# A minibinder against bacterial methylmalonyl-CoA mutase

The binder covered a patch of the large subunit of a bacterial methylmalonyl-CoA mutase where several loops, carrying aromatic and aliphatic side chains, meet the ends of neighboring helices. The binder's second helix lay across this surface, and the following loop ran along one edge. All structures and outcomes described here are unverified model predictions, not measurements.

Target sequence: MQDEKRVRILMAKFGEGYENALVKLALAFRESGFEIIYTETQTPEAIVASAIQEDVDHIGITTLPGARIDDIRRVMQLLDKAGARDIGVTAGGFLSYDDIPKLKEVGIVQFFPMGTTIQELIDWARANIKQTH

Starting binder, 89 residues: SEILERIRGMNVSELKELLQVLRFALWMLKMFGEDDIASGSKNPFQRIARAVVSGPRTIEGKKRRLEFYIRKTEEELRRAEAEEARRSA

Co-folded model of the target and the binder:
Amino acid sequence: MQDEKRVRILMAKFGEGYENALVKLALAFRESGFEIIYTETQTPEAIVASAIQEDVDHIGITTLPGARIDDIRRVMQLLDKAGARDIGVTAGGFLSYDDIPKLKEVGIVQFFPMGTTIQELIDWARANIKQTH
Amino acid sequence: SEILERIRGMNVSELKELLQVLRFALWMLKMFGEDDIASGSKNPFQRIARAVVSGPRTIEGKKRRLEFYIRKTEEELRRAEAEEARRSA
């Protein structure tokens, strides 16, 4: 019961604001049985370093206004460079109109658009994120 | 209002971006009941969204005001797109 191993997700963000909403999202995932490491850092380098240091199974990125898809691309490049592409990456939320065409080239597992519910995110995570640590 | 004057001054690209920002703000209110849009943002569209949600005292008032400005932005976008089509003809 205690010390039960759970899927471990690093929750990160790019963009500005909505800190209370993101805390609520993290709590919803924790209540659903995930181990959540929530980071305030927004540099791709720090996000990848944290993911490796914490031995996470997955990186979930919330995109907020101000987020640039190039930062997500940099996360993917850094994971590849570190030999850590077994860590899956999903992103979701806001996309600038100019970034929508760039989505297909970044190499993430899934992008969740505006309108995706918390339960849909949790259901996807249960079905698709496997414990590897 | 100052917000309507700013909307009327925007081109098609700016109106599309504002619409994305306003729709996101509305969705976050619906999903989480949260309106903690960044203060002091350098993004002018975020500043508009924050101004929209800052006046009303209730979540429902904030939603109604966002819906109003989304409609006004959509109307202006249609007008601006028609004007660009005429100039290209």

## The face of the second helix

Trial 1, F24W, underperformed the starting design in silico. The binder's Phe24 sat among the target's Tyr18, Leu64, Pro65, Gly93, Phe94 and Met114, and tryptophan reached the same residues. The contacts don't explain the loss, though the larger ring may have fitted less comfortably.

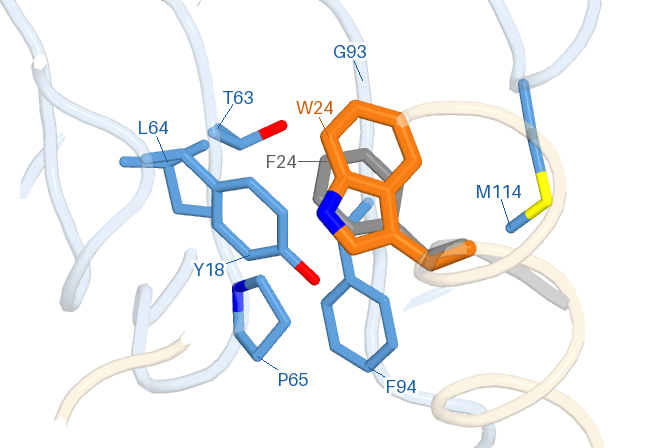
F24W beside target Tyr18, Leu64, Pro65, Phe94 and Met114, with the old side chain gray, the new one orange and target residues blue. The close-ups each come from a single predicted structure, whose polar contacts are dashed; a bond that most other predictions lack is treated as absent in the text.

In trial 2, W27Y raised computed binding and became the best design so far. Tryptophan had rested against the target's Met114 and Gly115. Tyrosine kept both, reached target Thr116 and hydrogen-bonded to its backbone. A ring tipped with a hydroxyl seemed to suit this loop, even though the binder's Lys16 and Glu17 lost contacts with target Tyr97 and Ser96.

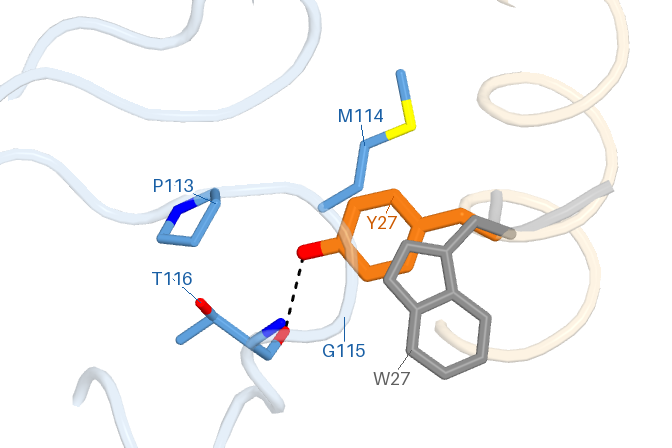
W27Y with target Met114, Gly115 and Thr116.

Trial 3, M31E, left computed binding about level and was not kept. Like methionine, glutamate lay against the target's Thr117 and Ile118, and it added a hydrogen bond to the Ile118 backbone. The cost of stripping water from a carboxylate may have offset that bond.

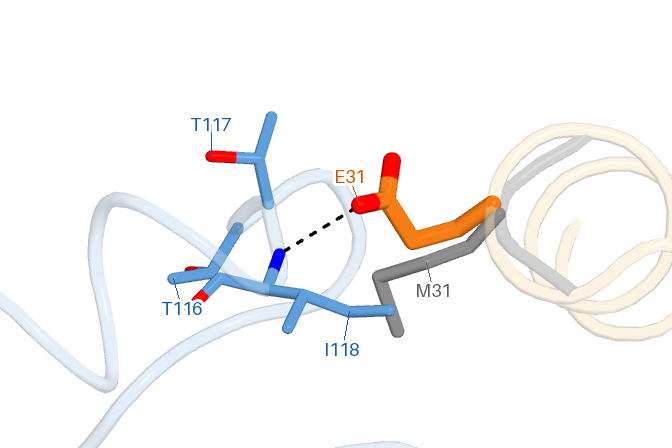
M31E with target Thr116, Thr117 and Ile118.

## The binder's loop and the helix beside it

Trial 4, A25F+E34Q+S41K+Q46E, was computed to be strongly unfavorable. In the binder's loop, Gln34 lacked glutamate's salt bridge to target Lys24, and Lys41 lost serine's hydrogen bond to target Glu16. The binder's Asp36 also lost its main-chain bond to target Tyr18, while Phe25 and Glu46 added nothing. The loop appeared to loosen, but no single swap could be blamed.

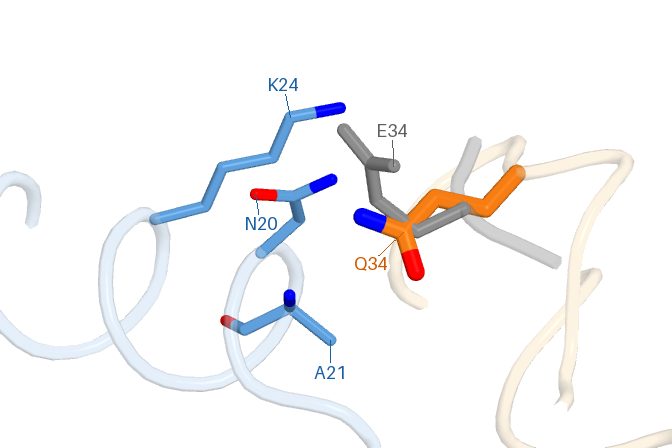
E34Q with target Asn20, Ala21 and Lys24.

For trial 5, Y27L+M28V+E34Y+D36V, the predicted effect was sharply negative. The binder's Asp36 had hydrogen-bonded to the backbone of target Glu19 and Asn20, which valine's side chain cannot do. Tyr34 left the interface, Leu27 lost the bond to target Thr116, and Val28 still met target Tyr18. Both helix and loop had given up polar anchors.

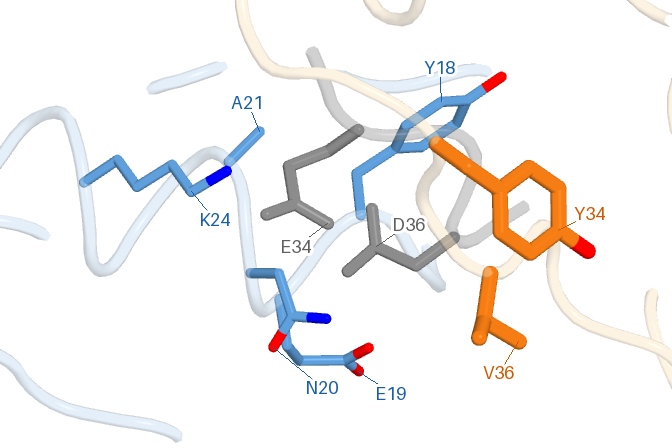
D36V and E34Y with target Tyr18, Glu19, Asn20 and Lys24.

Y27Q, in trial 6, lowered computed binding. Glutamine touched only the target's Gly115, losing Met114 and Thr116, and the binder's Met31 slipped off target Thr117. Polarity alone was evidently not enough: tyrosine's ring probably both supplied packing surface and positioned the hydroxyl.

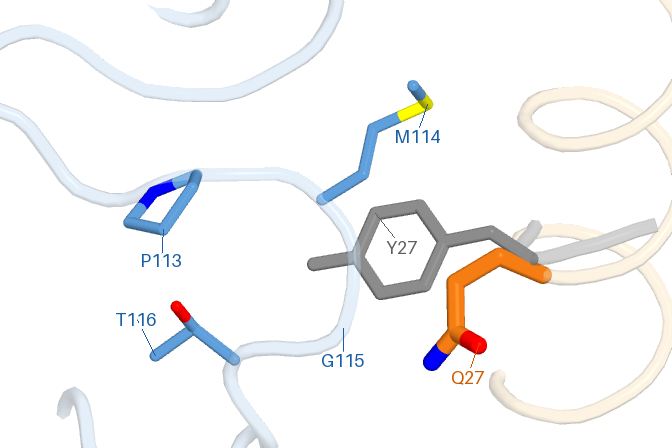
Y27Q with target Met114, Gly115 and Thr116.

## The aromatic center and its surroundings

Trial 7, F24L+A25V+Y27K+D36S, underperformed by a wide margin. The model could not place the binder reliably, so no new contacts could be read. The swaps had removed the binder's central phenyl ring, the tyrosine that reached target Thr116 and the loop's backbone-binding carboxylate, and any of these might have mattered.

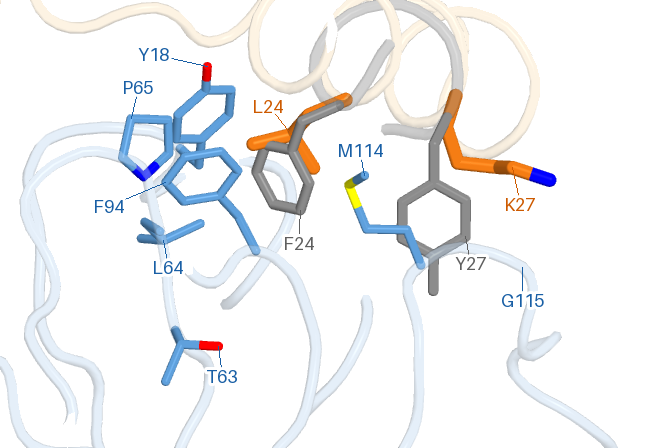
F24L and Y27K with target Tyr18, Pro65, Phe94, Met114 and Gly115.

Trial 8, K16R+M28I+M31E+Q46I, outperformed the best design so far in silico and replaced it. On the binder's third helix, Ile46 kept glutamine's contact with target Pro65 and added target Glu16. Glu31 again bonded to the backbone of target Ile118, Ile28 took over methionine's contact with target Tyr18, and Arg16 had no lasting partner. Since M31E alone had been neutral, the gain probably involved the other swaps, perhaps through nonpolar packing at binder positions 28 and 46.

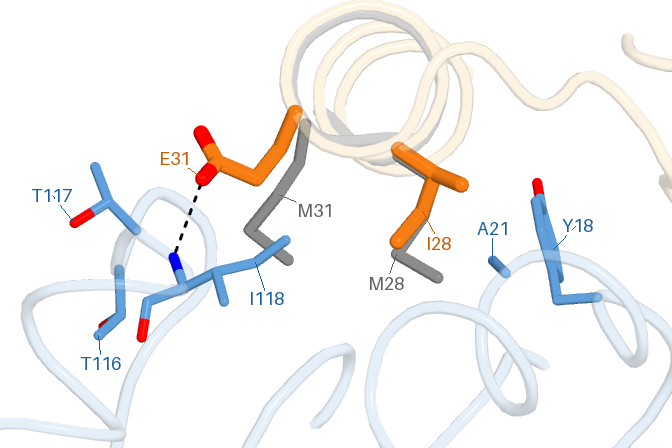
M31E and M28I with target Tyr18, Thr117 and Ile118.

Computed binding fell steeply in trial 9, F24M+A25M+F32L+N43D, and the binder's placement was again uncertain. Two rings were gone: the binder's Phe24, and its Phe32, which had covered target Ala21, Leu25 and Ile118. Aliphatic replacements may have filled those sites poorly, and the new Asp43 could have been repelled by target Glu16.

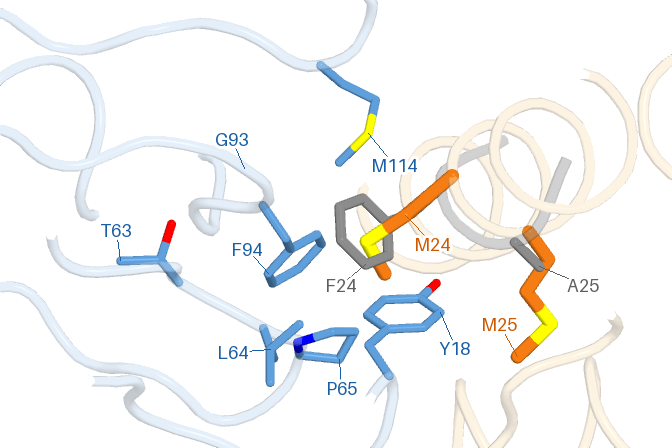
F24M and A25M with target Tyr18, Leu64, Pro65, Phe94 and Met114.

Trial 10, Q20I+F24Y+A25G+I28M, had a negative predicted effect. The binder's Tyr24 kept phenylalanine's neighbors and gained a hydrogen bond to the backbone of target Thr63. Ile20 spread onto target Ser96 and Tyr97 but lost glutamine's bond to the backbone of target Phe94, while Met28 stayed against target Tyr18. Burying a hydroxyl or placing glycine within a helix might have outweighed the added contacts.

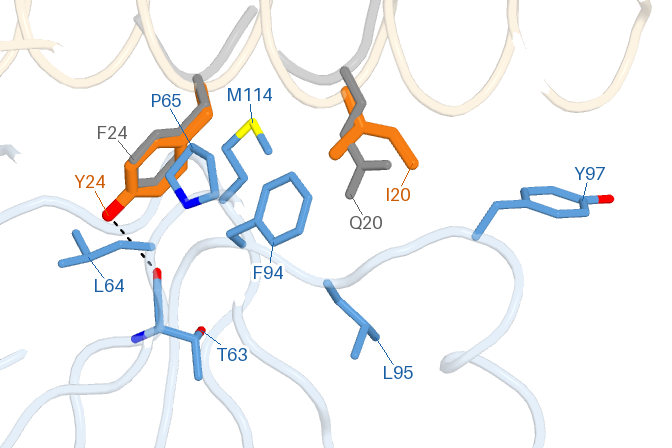
F24Y and Q20I with target Thr63, Pro65, Phe94 and Tyr97.

## The rim of the interface

Trial 11, Q20E+R23I+E34I+N43R, was computed to be very unfavorable. The binder's Arg43 formed a salt bridge with target Glu16, but Ile34 lost the one with target Lys24, and Ile23 remained marginal. Glu20 lost the bond to the backbone of target Phe94, plausibly because glutamate, unlike glutamine, has no side-chain hydrogen to donate to a carbonyl. One new charge pair did not rescue the set.

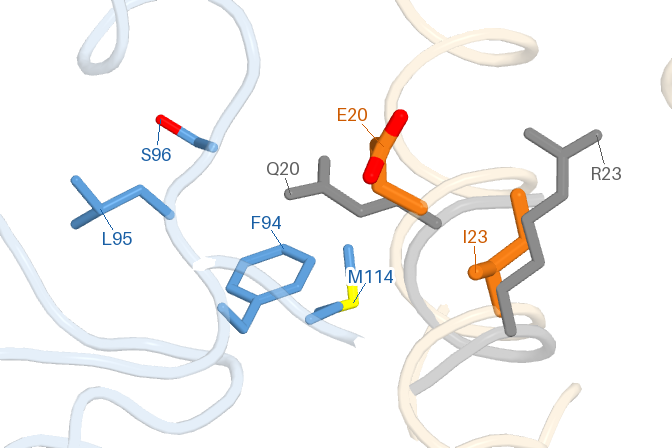
Q20E and R23I with target Phe94, Leu95 and Met114.

With S13K+I37V+R64A+R65N in trial 12, computed binding went up, and all four swaps were carried forward. The binder's Lys13 reached target Asp98 in a salt bridge where serine had made no contact, and its Arg16 and Glu17 engaged target Tyr97 and Ser96. Val37 stayed against target Tyr18, as isoleucine had, while binder positions 64 and 65 remained outside the interface. A better-seated helix end is one possible explanation, but no swap was tested alone.

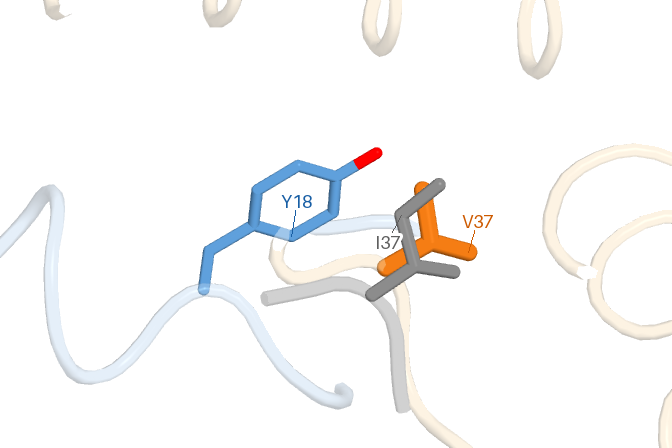
I37V with target Tyr18.

Trial 13, Q20V+I28V+E34W+V37W, badly underperformed in silico. The binder's Val20 could not keep glutamine's hydrogen bond, by then to the backbone of target Leu95, and Trp34 found no stable partner. Val28 and Trp37 both met target Tyr18, but the binder's Asp36 lost its hold on that residue and on target Glu19. The bulky rings may have displaced the loop.

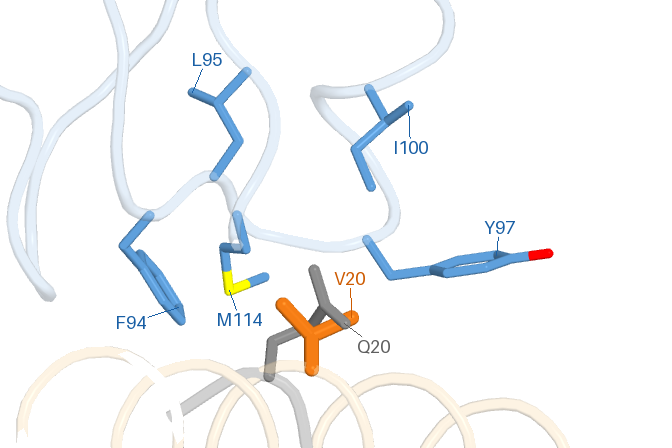
Q20V with target Phe94, Leu95, Tyr97 and Met114.

## Around the target's Tyr18-to-Leu25 stretch

The predicted effect of trial 14, E34P, was negative. Proline gave up glutamate's contacts with the target's Asn20, Ala21 and Lys24. The binder's Asp36 also lost its bonds to the backbone of target Glu19 and Asn20, while its Asp35 moved in toward target Asn20. This suggested that proline's constrained backbone had reshaped the loop.

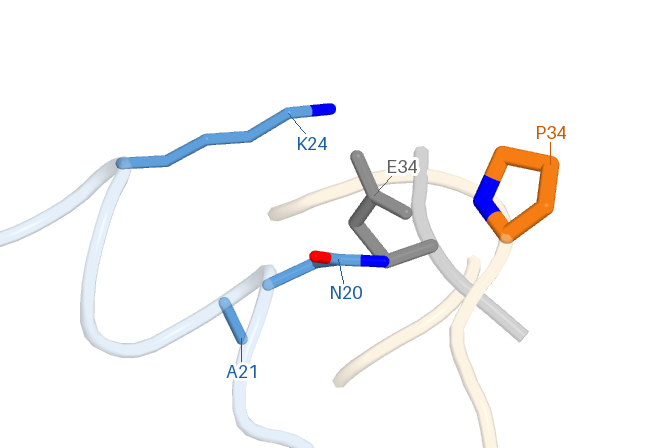
E34P with target Asn20, Ala21 and Lys24.

Trial 15, K13R+G33K+D36N+I46F, sent computed binding far down. The binder's Asn36 only grazed target Tyr18, losing aspartate's bonds to the backbone of target Glu19, Asn20 and Ala21. Backbone NH groups at the start of a helix attract a carboxylate, which may be why a neutral amide did not substitute. However, Arg13 also lost the salt bridge to target Asp98, Phe46 traded target Glu16 for Phe94, and Lys33 replaced a flexible glycine, so the cause remained unresolved.

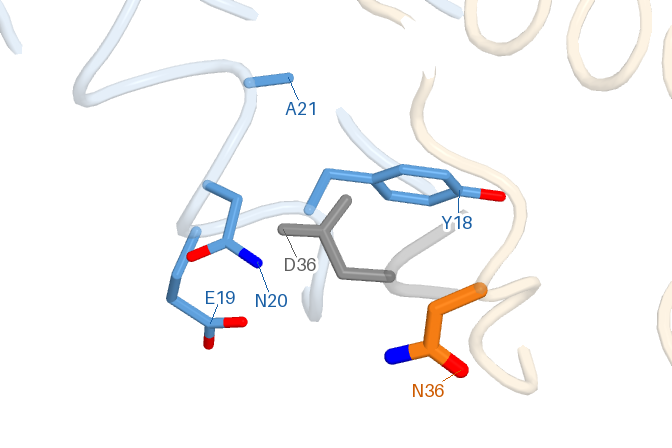
D36N with target Tyr18, Glu19, Asn20 and Ala21.

Trial 16, R16K+Y27V+E31F+F32M, was computed to be unfavorable. The binder's Val27 and Phe31 merely brushed target Gly115, abandoning the backbone bonds to target Thr116 and Ile118. Met32 kept target Ala21 but lost Leu25 and Ile118, while Lys16 met target Tyr97 as arginine had. Thinner coverage around target Ile118 was a likely cause.

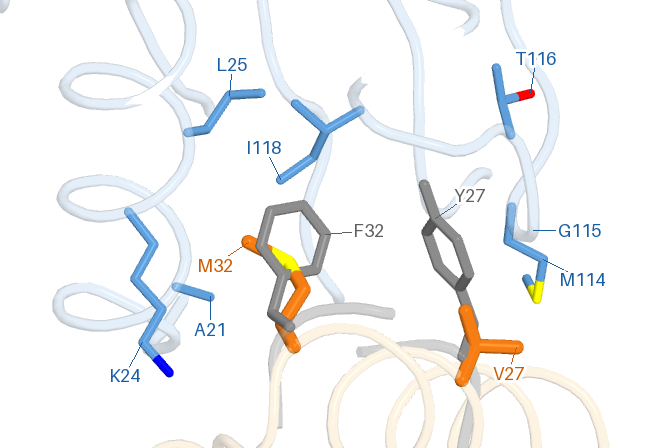
F32M and Y27V with target Ala21, Leu25, Gly115, Thr116 and Ile118.

F32Y, in trial 17, made little difference in silico and was not adopted. Tyrosine covered the target's Ala21, Leu25 and Ile118 and kept the main-chain bond to target Lys24. The ring apparently did the work, and the hydroxyl was simply tolerated.

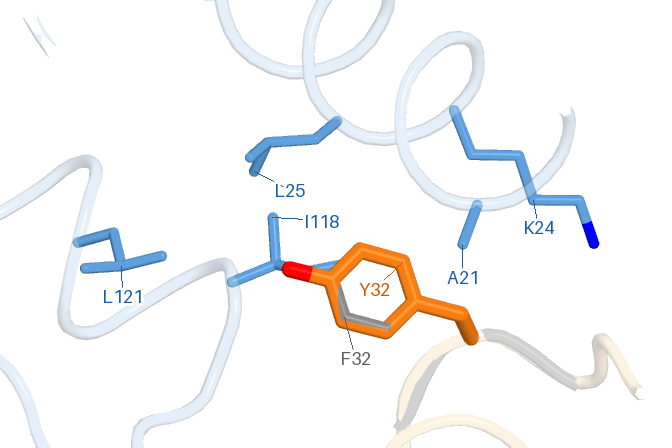
F32Y with target Ala21, Lys24, Leu25 and Ile118.

Trial 18, E34A, left computed binding essentially unchanged and was not kept. Alanine touched only target Ala21, losing the salt bridge to target Lys24, although the binder's Gly33 gained a main-chain bond to that lysine. The salt bridge thus looked dispensable, and proline's penalty more likely came from disturbing the loop. The binder's Lys13 also lost its pairing with target Asp98, casting doubt on that contact's importance.

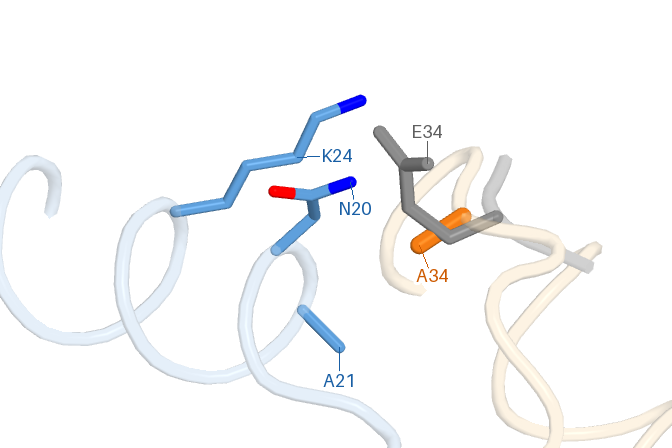
E34A with target Asn20, Ala21 and Lys24.

## What the target wants from a binder

The best design overall came from trial 12 and combined its swaps with those of trials 2 and 8. It far outperformed the start in silico, with a confidently predicted interface.

Final binder: SEILERIRGMNVKELRELLQVLRFALYILKEFGEDDVASGSKNPFIRIARAVVSGPRTIEGKKANLEFYIRKTEEELRRAEAEEARRSA

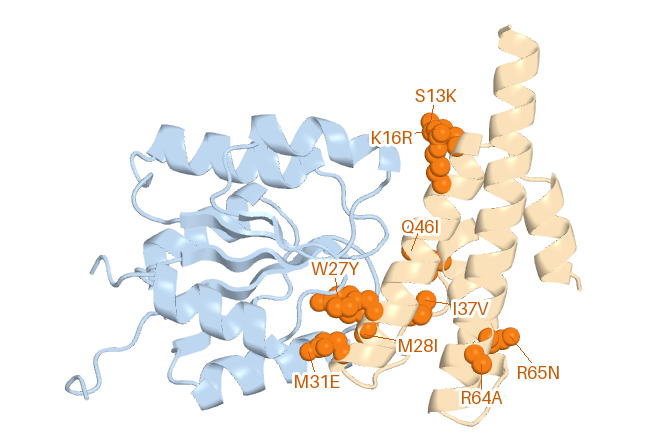
The whole final complex, with the target pale blue, the binder pale orange and side chains that differ from the start as orange spheres.

The predictions favored a helix presenting three aromatic side chains. These were Phe24 in the site bounded by target Tyr18, Pro65, Phe94 and Met114; Tyr27 reaching the backbone of target Thr116; and phenylalanine or tyrosine at binder position 32, over target Leu25 and Ile118. Aliphatic side chains at binder positions 28, 37 and 46 covered target Tyr18 and Pro65, and position 31 accepted methionine or glutamate.

They also favored hydrogen bonds to the target's backbone, from the binder's Asp36 near target Glu19 to Ala21 and its Gln20 near target Phe94 and Leu95, although those two binder residues were only ever changed alongside others. Exposed salt bridges seemed to count for less.

The clearest things to avoid, on these predictions, were tryptophan at binder position 24, glutamine at 27 and proline at 34. Combinations that removed the aromatic rings or pulled the binder's Asp36 off the target's backbone also consistently lowered computed binding.